# Fitting a Nanobody to an Imm33 Domain Protein

The surface covered by this nanobody lay on an immunity protein Imm33 domain-containing protein from Neisseriaceae. It combined an acidic helix, aromatic and aliphatic side chains on strands, and neighbouring loops.

Target sequence: MNAFAQALSSALDRCIATNTVAKQNRPVGFLYREAPVFENDSGWRFFSGDETDEYTDDPDNFSIVSLADIAKTNPETAALLSQPEGSAWELAEDGTFQTVADWQPQD

Starting nanobody: EVQLLESGGGLVQPGGSLRLSCAASGFLFVLNPMSWVRQAPGKGPEWVSGIRSIRGKTYYADSVQGRFTISRDNSKNTLYLQMNSLRAEDTAVYYCARESSGSFRDPGGPLDYLSRGQGTLVTVSS

The two are predicted to dock like this:
């Protein structure tokens, strides 16, 4: 099944990404999943990993984008997208994503 | 339209505790930093606490540091303020407010550029 057909078969096919990922095409360096908060929201949130706190405090620095598009440009994340809410991963120096210990979304 | 609805205020004795809630709607709560602001009778508004959207970093005015805890639940579009060890000087109407980027933790910042509700009254009296 190609990525387009997979995206069409999913009711949870959108995500939020920082514009460093969504518009500047930097590789994903951090991702986490939280409960959906908008229509067709997968709950996935994607970051290049080098954003400052000030950058991520500005809602205008984020975009709602297709989960399939992120997976196409960042294929190493695709295997993680079935993981449950509350999960977080960061890119290690060896090029693999590793779980972030003790990370939690806000209560 | 943006709406912020505060609740949980009441009368409490010094040393007591209260938990305030703020139900948010009409905007993408998950992406917005949020604050609590209070206004005591006959006083100007005072910023109390703030919380970032994504990483949840929290900030407190010196007057409440160590006694108050701000938190959020993005799945419920709800902001909270846990107030412990309450003192008479904490008596005020408490408002939740949507922050704009770059104005976080500004005690003299504009409280009226953000949507806020009618507030919830906290009275600390023996």
């Amino acid at each position: 099944m190609n990525a387009f057909a997979q995206a069409l078969s999913s009711a949870l096919d959108r995500c939020i990404a920082t514009n460093t990922v969504a518009k500047q095409n930097r590789p994903v360096g951090f991702l986490y999943r939280e409960a959906p908060v908008f229509e067709n929201d997968s709950g996935w949130r994607f970051f290049s990993g080098d954003e400052t706190d000030e950058y991520t405090d500005d809602p205008d620095n984020f975009s709602i984008v297709s989960l399939a598009d992120i997976a196409k440009t960042n294929p190493e994340t695709a295997a993680l997208l079935s993981q449950p809410e509350g999960s977080a991963w960061e890119l290690a120096e060896d090029g693999t994503f590793q779980t972030v210990a003790d990370w939690q979304p806000q209560d | 339209e943006v709406q912020l609805l505060e609740s949980g205020g009441g009368l409490v004795q010094p040393g007591g505790s209260l938990r305030l809630s703020c139900a948010a709607s009409g905007f993408l709560f998950v992406l917005n930093p949020m604050s609590w602001v209070r206004q005591a009778p006959g006083k100007g508004p005072e910023w109390v606490s703030g919380i970032r959207s994504i990483r949840g970093k929290t900030y407190y005015a010196d007057s409440v540091q160590g006694r108050f805890t701000i938190s959020r639940d993005n799945s419920k579009n709800t902001l909270y303020l846990q107030m412990n060890s309450l003192r008479a000087e904490d008596t005020a109407v408490y408002y939740c407010a949507r922050e704009s980027s770059g104005s976080f933790r500004d005690p003299g910042g504009p409280l009226d550029y953000l949507s806020r509700g009618q507030g919830t009254l906290v009275t600390v009296s023996s």

Binding was never measured, and every structure and outcome here was computed. Numbering is sequential along each chain, and residues are the binder's unless labelled as the target's.

Initially, L31 in the CDR1 loop rested on target I16, P59 and F62. In CDR2, I54 lay against target Y32, F47 and F62, while R52 formed a salt bridge with target D57. Each candidate was made from, and compared with, the best design so far, called the template.

## Candidate 1: S101V

S101 in CDR3 grazed target E54, D57 and D58. The predicted affinity of the valine variant came out about even, leaving the template unchanged. V101 settled against target D58 and F104 against target D57, apparently to little effect.

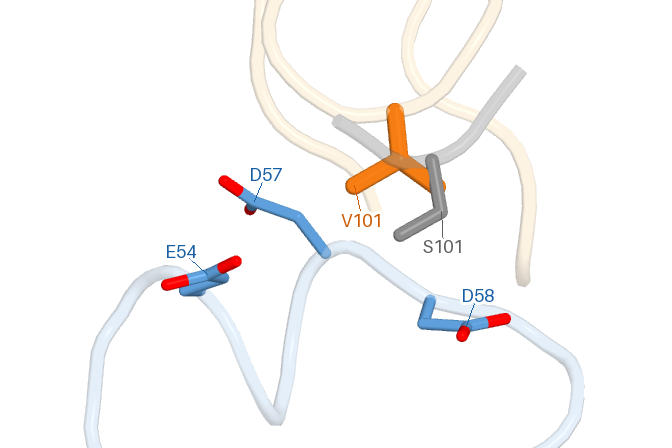
S101V beside target E54, D57 and D58, with the old side chain gray, the new one orange and target residues blue. Here and below, any dashes link polar atoms that lie close in one sampled model; some don't hold up in repeat predictions, and the text doesn't count them.

## Candidate 2: S101P

The same lightly engaged serine became proline. All told, this variant was predicted to bind more strongly, and it became the template. P101 leaned on target D58 as valine had, so the advantage may have come from proline's ring restraining the loop.

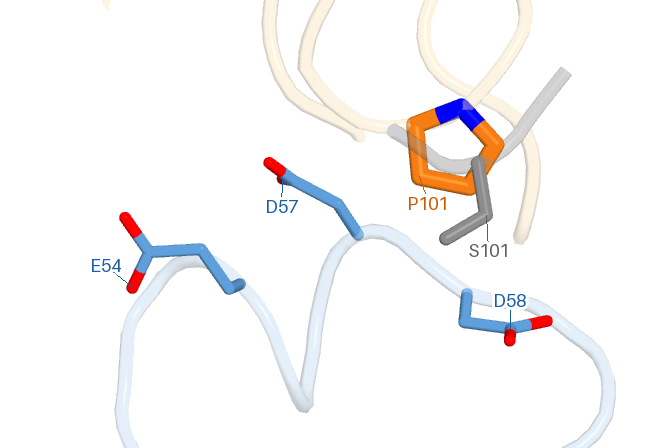
S101P beside target E54, D57 and D58.

## Candidate 3: F104Y

F104 in CDR3 only brushed target D57. Tyrosine was a probable wash in the prediction and was not kept. Y104 lay against that aspartate and hydrogen-bonded to it, perhaps merely replacing a bond to water.

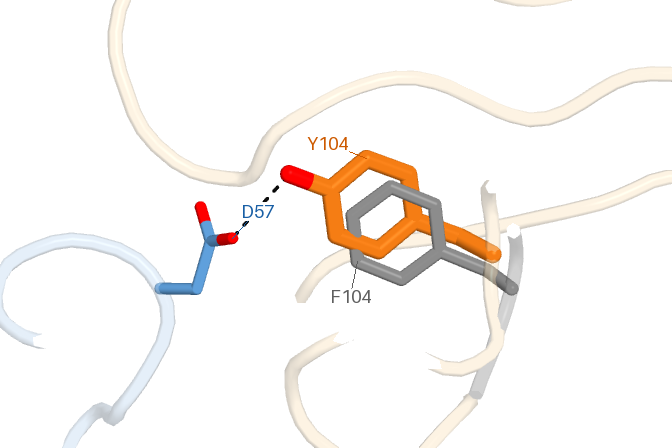
F104Y near target D57.

## Candidate 4: L28Y, R52D, I54Y and R55Q

L28 in CDR1 skimmed target I64. In CDR2, R52 met target D53 and D57, I54 touched target F47 and F62, and R55 touched target F30. With these replacements, the binder was expected to bind far worse, and the template stood. No reliable pose emerged. Aspartate facing the acidic helix was a plausible cause, though not an isolated one.

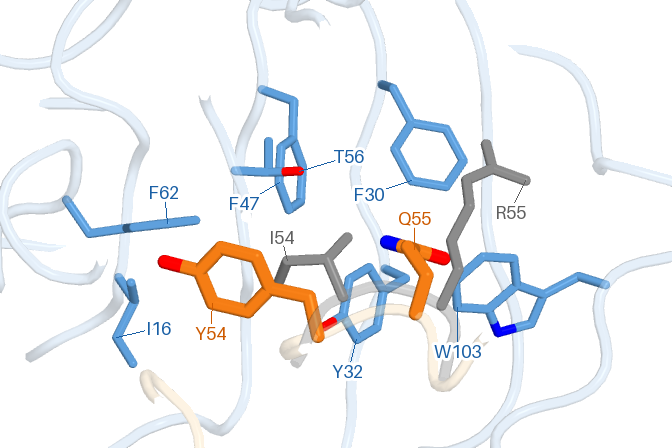
I54Y and R55Q laid onto the template's pose, among target residues including F30, Y32, F47 and F62.

## Candidate 5: V30H, R55Q, T58L and P101Y

Across the three loops, V30 contacted target V37, R55 target F30 and P101 target D58, while T58 grazed target Q106. The variant's computed affinity came out far behind, and it was dropped. It could not be placed with confidence, so no single replacement could be blamed.

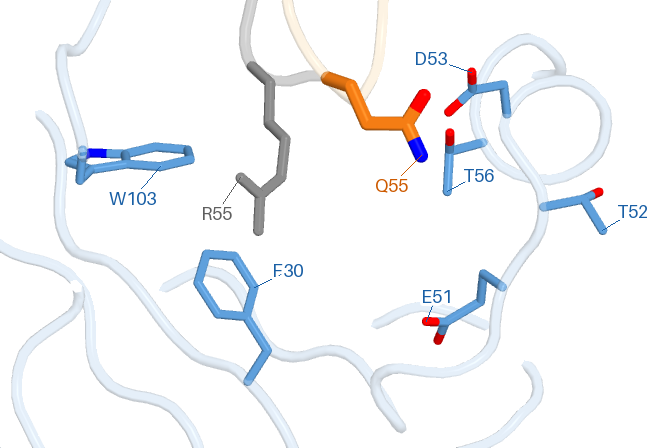
R55Q laid onto the template's pose, near target residues including F30, D53 and W103.

## Candidate 6: R105E

R105 in CDR3 had no lasting contact with the target. Overall, the glutamate variant was modelled as the stronger binder and became the template. E105 pressed against target E54, and S53 gained a backbone hydrogen bond to target D57. Neighbouring carboxylates ordinarily repel, so the benefit may have been indirect, through a shift in how the loops sat.

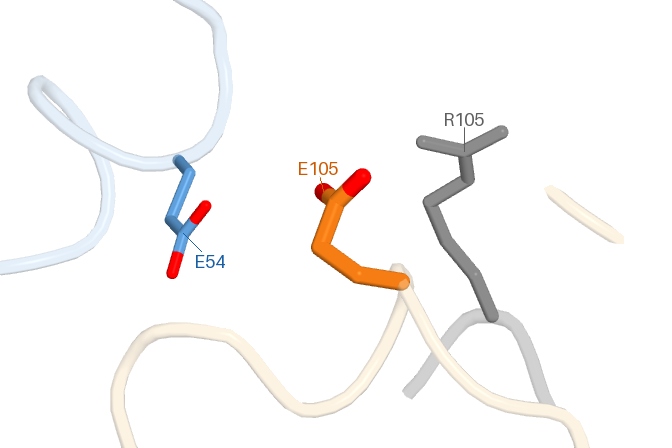
R105E beside target E54, with the old binder laid onto the new pose.

## Candidate 7: S53A

S53 in CDR2 hydrogen-bonded to the backbone of target T56 and made a backbone hydrogen bond to target D57. Alanine made no evident difference to predicted binding and was not adopted. A53 only skimmed both residues, suggesting that those bonds contributed little net energy.

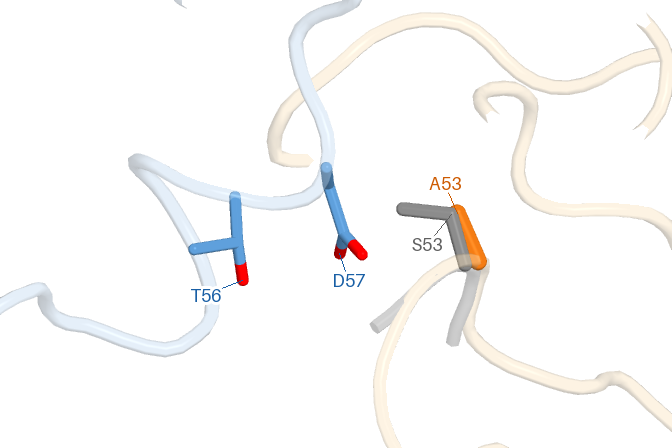
S53A beside target T56 and D57.

## Candidate 8: E99L

E99 in CDR3 did not consistently touch the target. With leucine there, the binder was expected to bind worse, so glutamate stayed. L99 also lacked steady contact. R55 gained a main-chain hydrogen bond with target P105, but S53 lost its bond to target D57 and E105 its packing on target E54. E99 may have supported the loop's shape.

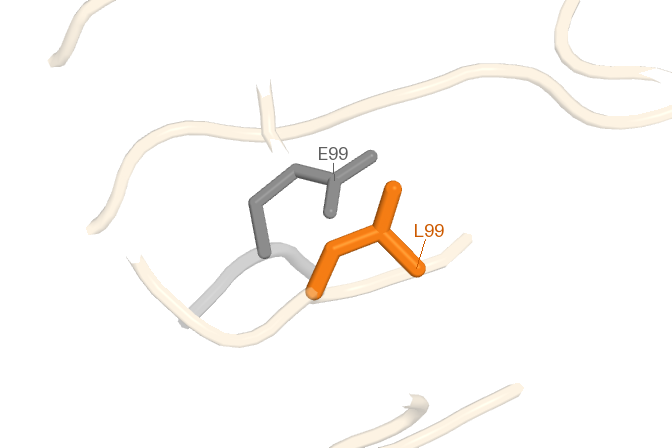
E99L, with no target residue close enough to draw.

## Candidate 9: S53I

The serine bonded to target T56 and D57 became isoleucine. Predicted affinity fell far behind that of the template, which was retained. I53 reached target F62 and F104 met target D57, while I54 lost its hold on target F62. Since alanine was tolerated, branched bulk displacing a neighbour was a likelier cause than the missing hydroxyl.

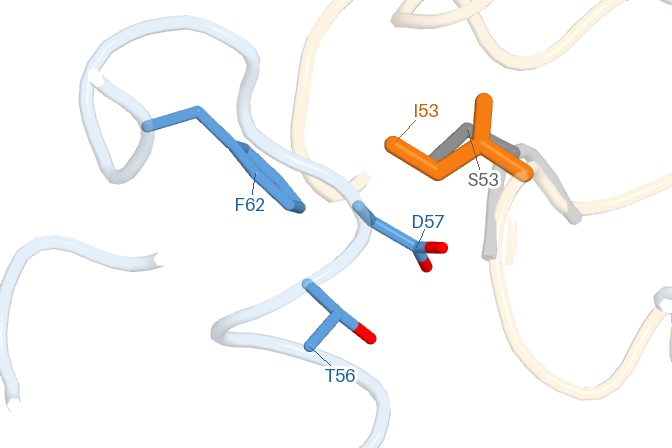
S53I with target T56, D57 and F62.

## Candidate 10: G56K

G56 in CDR2 shared a backbone-to-backbone hydrogen bond with target P105. On balance, the lysine variant was predicted to bind far more weakly and was discarded. K56 lay along target P105 and Q106 without that bond, which may have needed glycine's unusual backbone freedom.

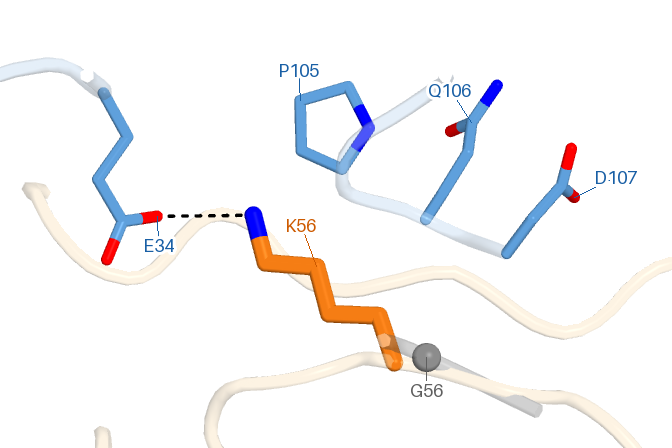
G56K among target E34, P105, Q106 and D107.

## Candidate 11: R52Y

R52 lay against target D53 and D57, forming salt bridges with both. Tyrosine brought a severe predicted impairment, and arginine stayed. No dependable pose was found, plausibly because a neutral ring could not replace the charge pairing with the helix.

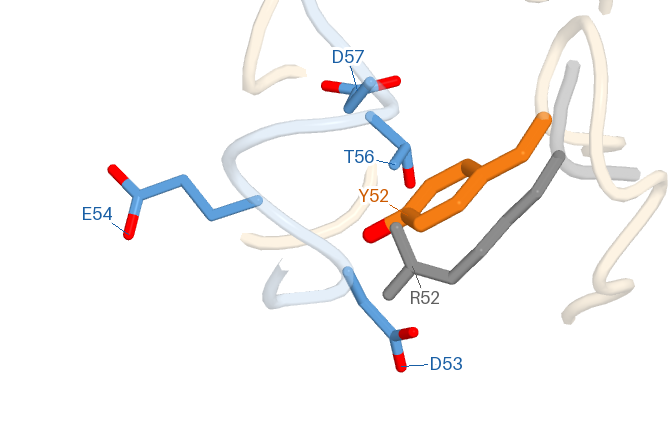
R52Y with target D53, E54, T56 and D57.

## Candidate 12: L31I, Y59I, P101A and F104L

L31 sat on target I16, P59 and F62, and P101 on target D57 and D58. Y59 in CDR2 brushed target D53, as F104 did target D57. So altered, the binder was expected to bind worse, and the template held. I31 and L104 kept their predecessors' contacts, but I59 had no steady partner and A101 retained only target D58. S53 lost its bond to target D57, whose charge E105 now approached. The responsible replacement could not be singled out.

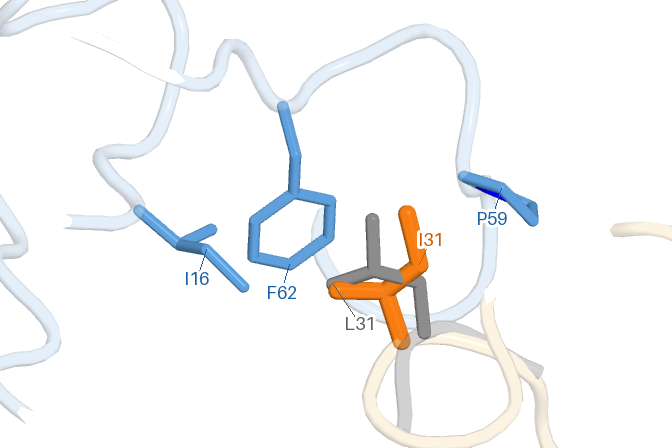
L31I against target I16, P59 and F62.

## Candidate 13: F29L, V30I, N32S and L114D

In CDR1, V30 rested on target V37 and N32 grazed target P59. Neither F29 nor L114 in CDR3 steadily touched the target. The variant's modelled affinity trailed far behind, and it was set aside. Without a trustworthy pose, contacts offered no explanation, although F29 or L114 may have supported the nanobody's own structure.

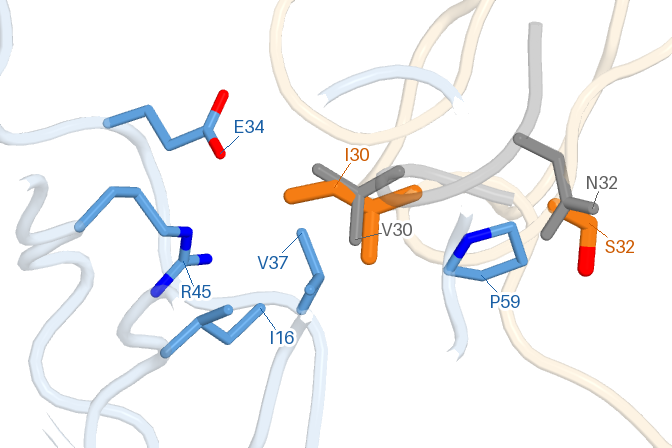
V30I and N32S near target residues including V37 and P59.

## Candidate 14: P33W

P33 in CDR1 nestled against target D57. All told, the tryptophan variant was predicted to bind far more weakly, so proline remained. No convincing pose resulted, perhaps because the large indole could not fit beside the helix.

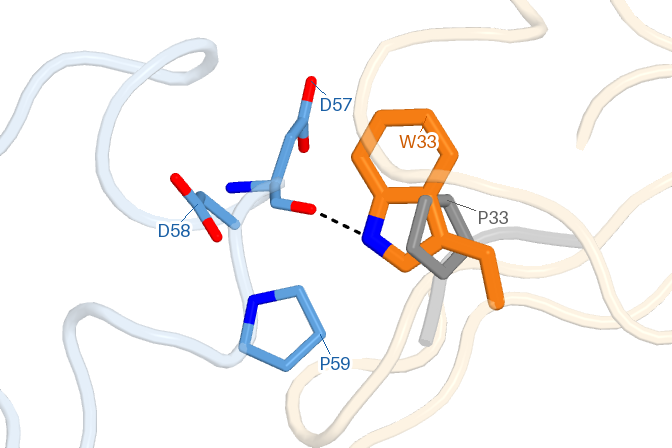
P33W beside target D57, D58 and P59.

## Candidate 15: N32D, R52T, S53R and Y59P

N32 and Y59 lightly touched target P59 and D53, respectively. R52 paired with target D53 and D57, and S53 bonded to target T56 and D57. The combination was computed to be a major impairment and was abandoned. Its pose was uncertain, but losing the arginine at 52 and enlarging position 53 both echoed earlier unfavorable replacements.

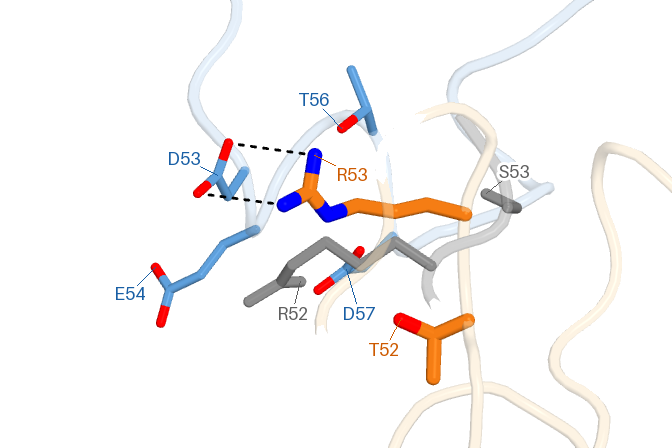
S53R and R52T with target D53, E54, T56 and D57.

## Candidate 16: N32Y, S53A, S103A and P107Y

N32 skimmed target P59, and S53 bonded to target T56 and D57. S103 and P107 in CDR3 had no regular target partners. With all four replaced, the binder was expected to bind better, and it became the template. Y32 packed against target P59, while Y107 lay on target E54 and hydrogen-bonded to it. A53 kept the backbone bond to target D57, E105 drew near that aspartate, and A103 stayed unengaged. The tyrosines plausibly extended the interface, though neither was tested alone.

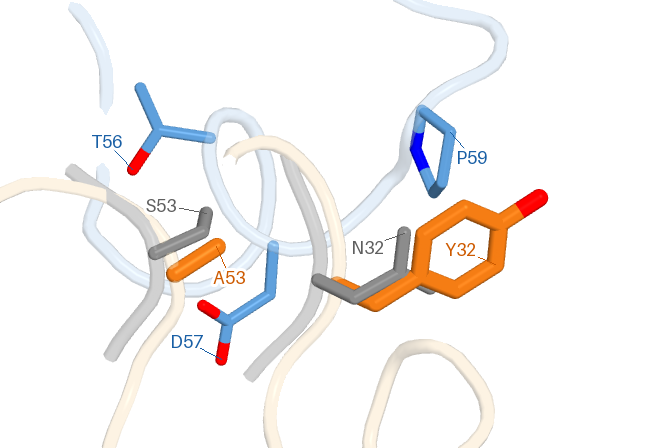
S53A and N32Y with target T56, D57 and P59.

## Candidate 17: P33Q

The proline resting on target D57 became glutamine. Predicted affinity came out behind, and the template was kept. Q33 still touched target D57, but R52 lost its packing there and A53 its backbone bond, while Y107 lost its hydrogen bond to target E54. As with tryptophan, a larger residue seemed to disturb the fit around the helix.

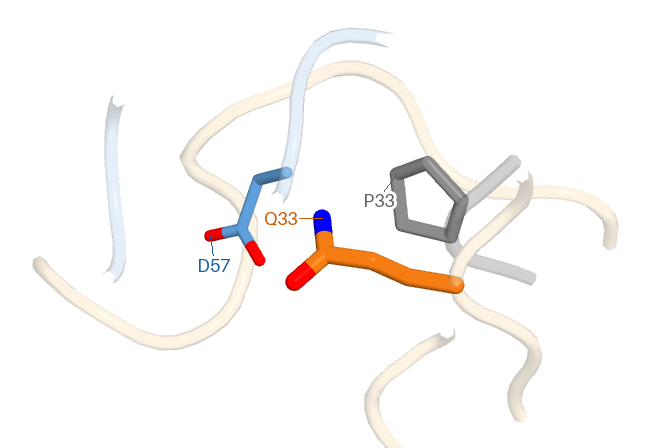
P33Q beside target D57.

## The resulting design

Candidate 16 was the best overall, carrying N32Y, S53A, S101P, S103A, R105E and P107Y. It was predicted to bind far better than the starting nanobody, with moderate confidence in the modelled interface.

Final sequence: EVQLLESGGGLVQPGGSLRLSCAASGFLFVLYPMSWVRQAPGKGPEWVSGIRAIRGKTYYADSVQGRFTISRDNSKNTLYLQMNSLRAEDTAVYYCARESPGAFEDYGGPLDYLSRGQGTLVTVSS

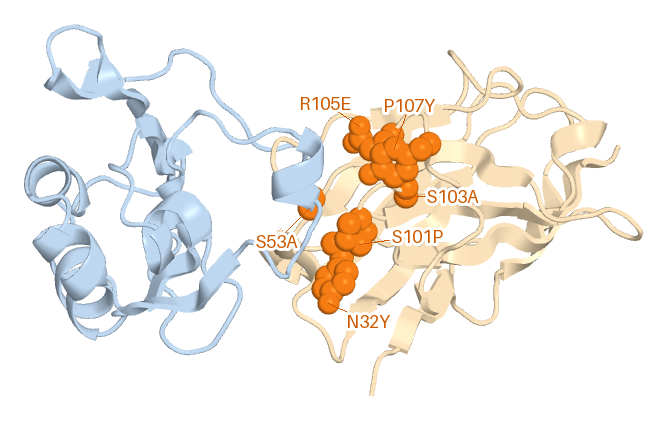
The final complex, with the target pale blue, the binder pale orange and side chains differing from the start as orange spheres.

## What the target wants from a binder

The predictions favored a close fit around target D57: a positively charged arginine at 52, a compact proline at 33 and a small serine or alanine at 53. K57 added a salt bridge to target D53. Aliphatic side chains covered the nonpolar surface, with V30 on target V37, L31 on target P59 and F62, and I54 on target F47 and F62, although none was varied alone.

They also favored proline at 101 against target D58 and, despite the nearby acids, glutamate over arginine at 105. Tyrosines at 32 and 107, facing target P59 and E54, were favored as part of a group.

Extra contacts alone did not ensure a predicted gain. The computed outcomes argued against removing the charge at 52, adding bulk at 33 or 53, exchanging G56 for lysine, or putting leucine in place of E99.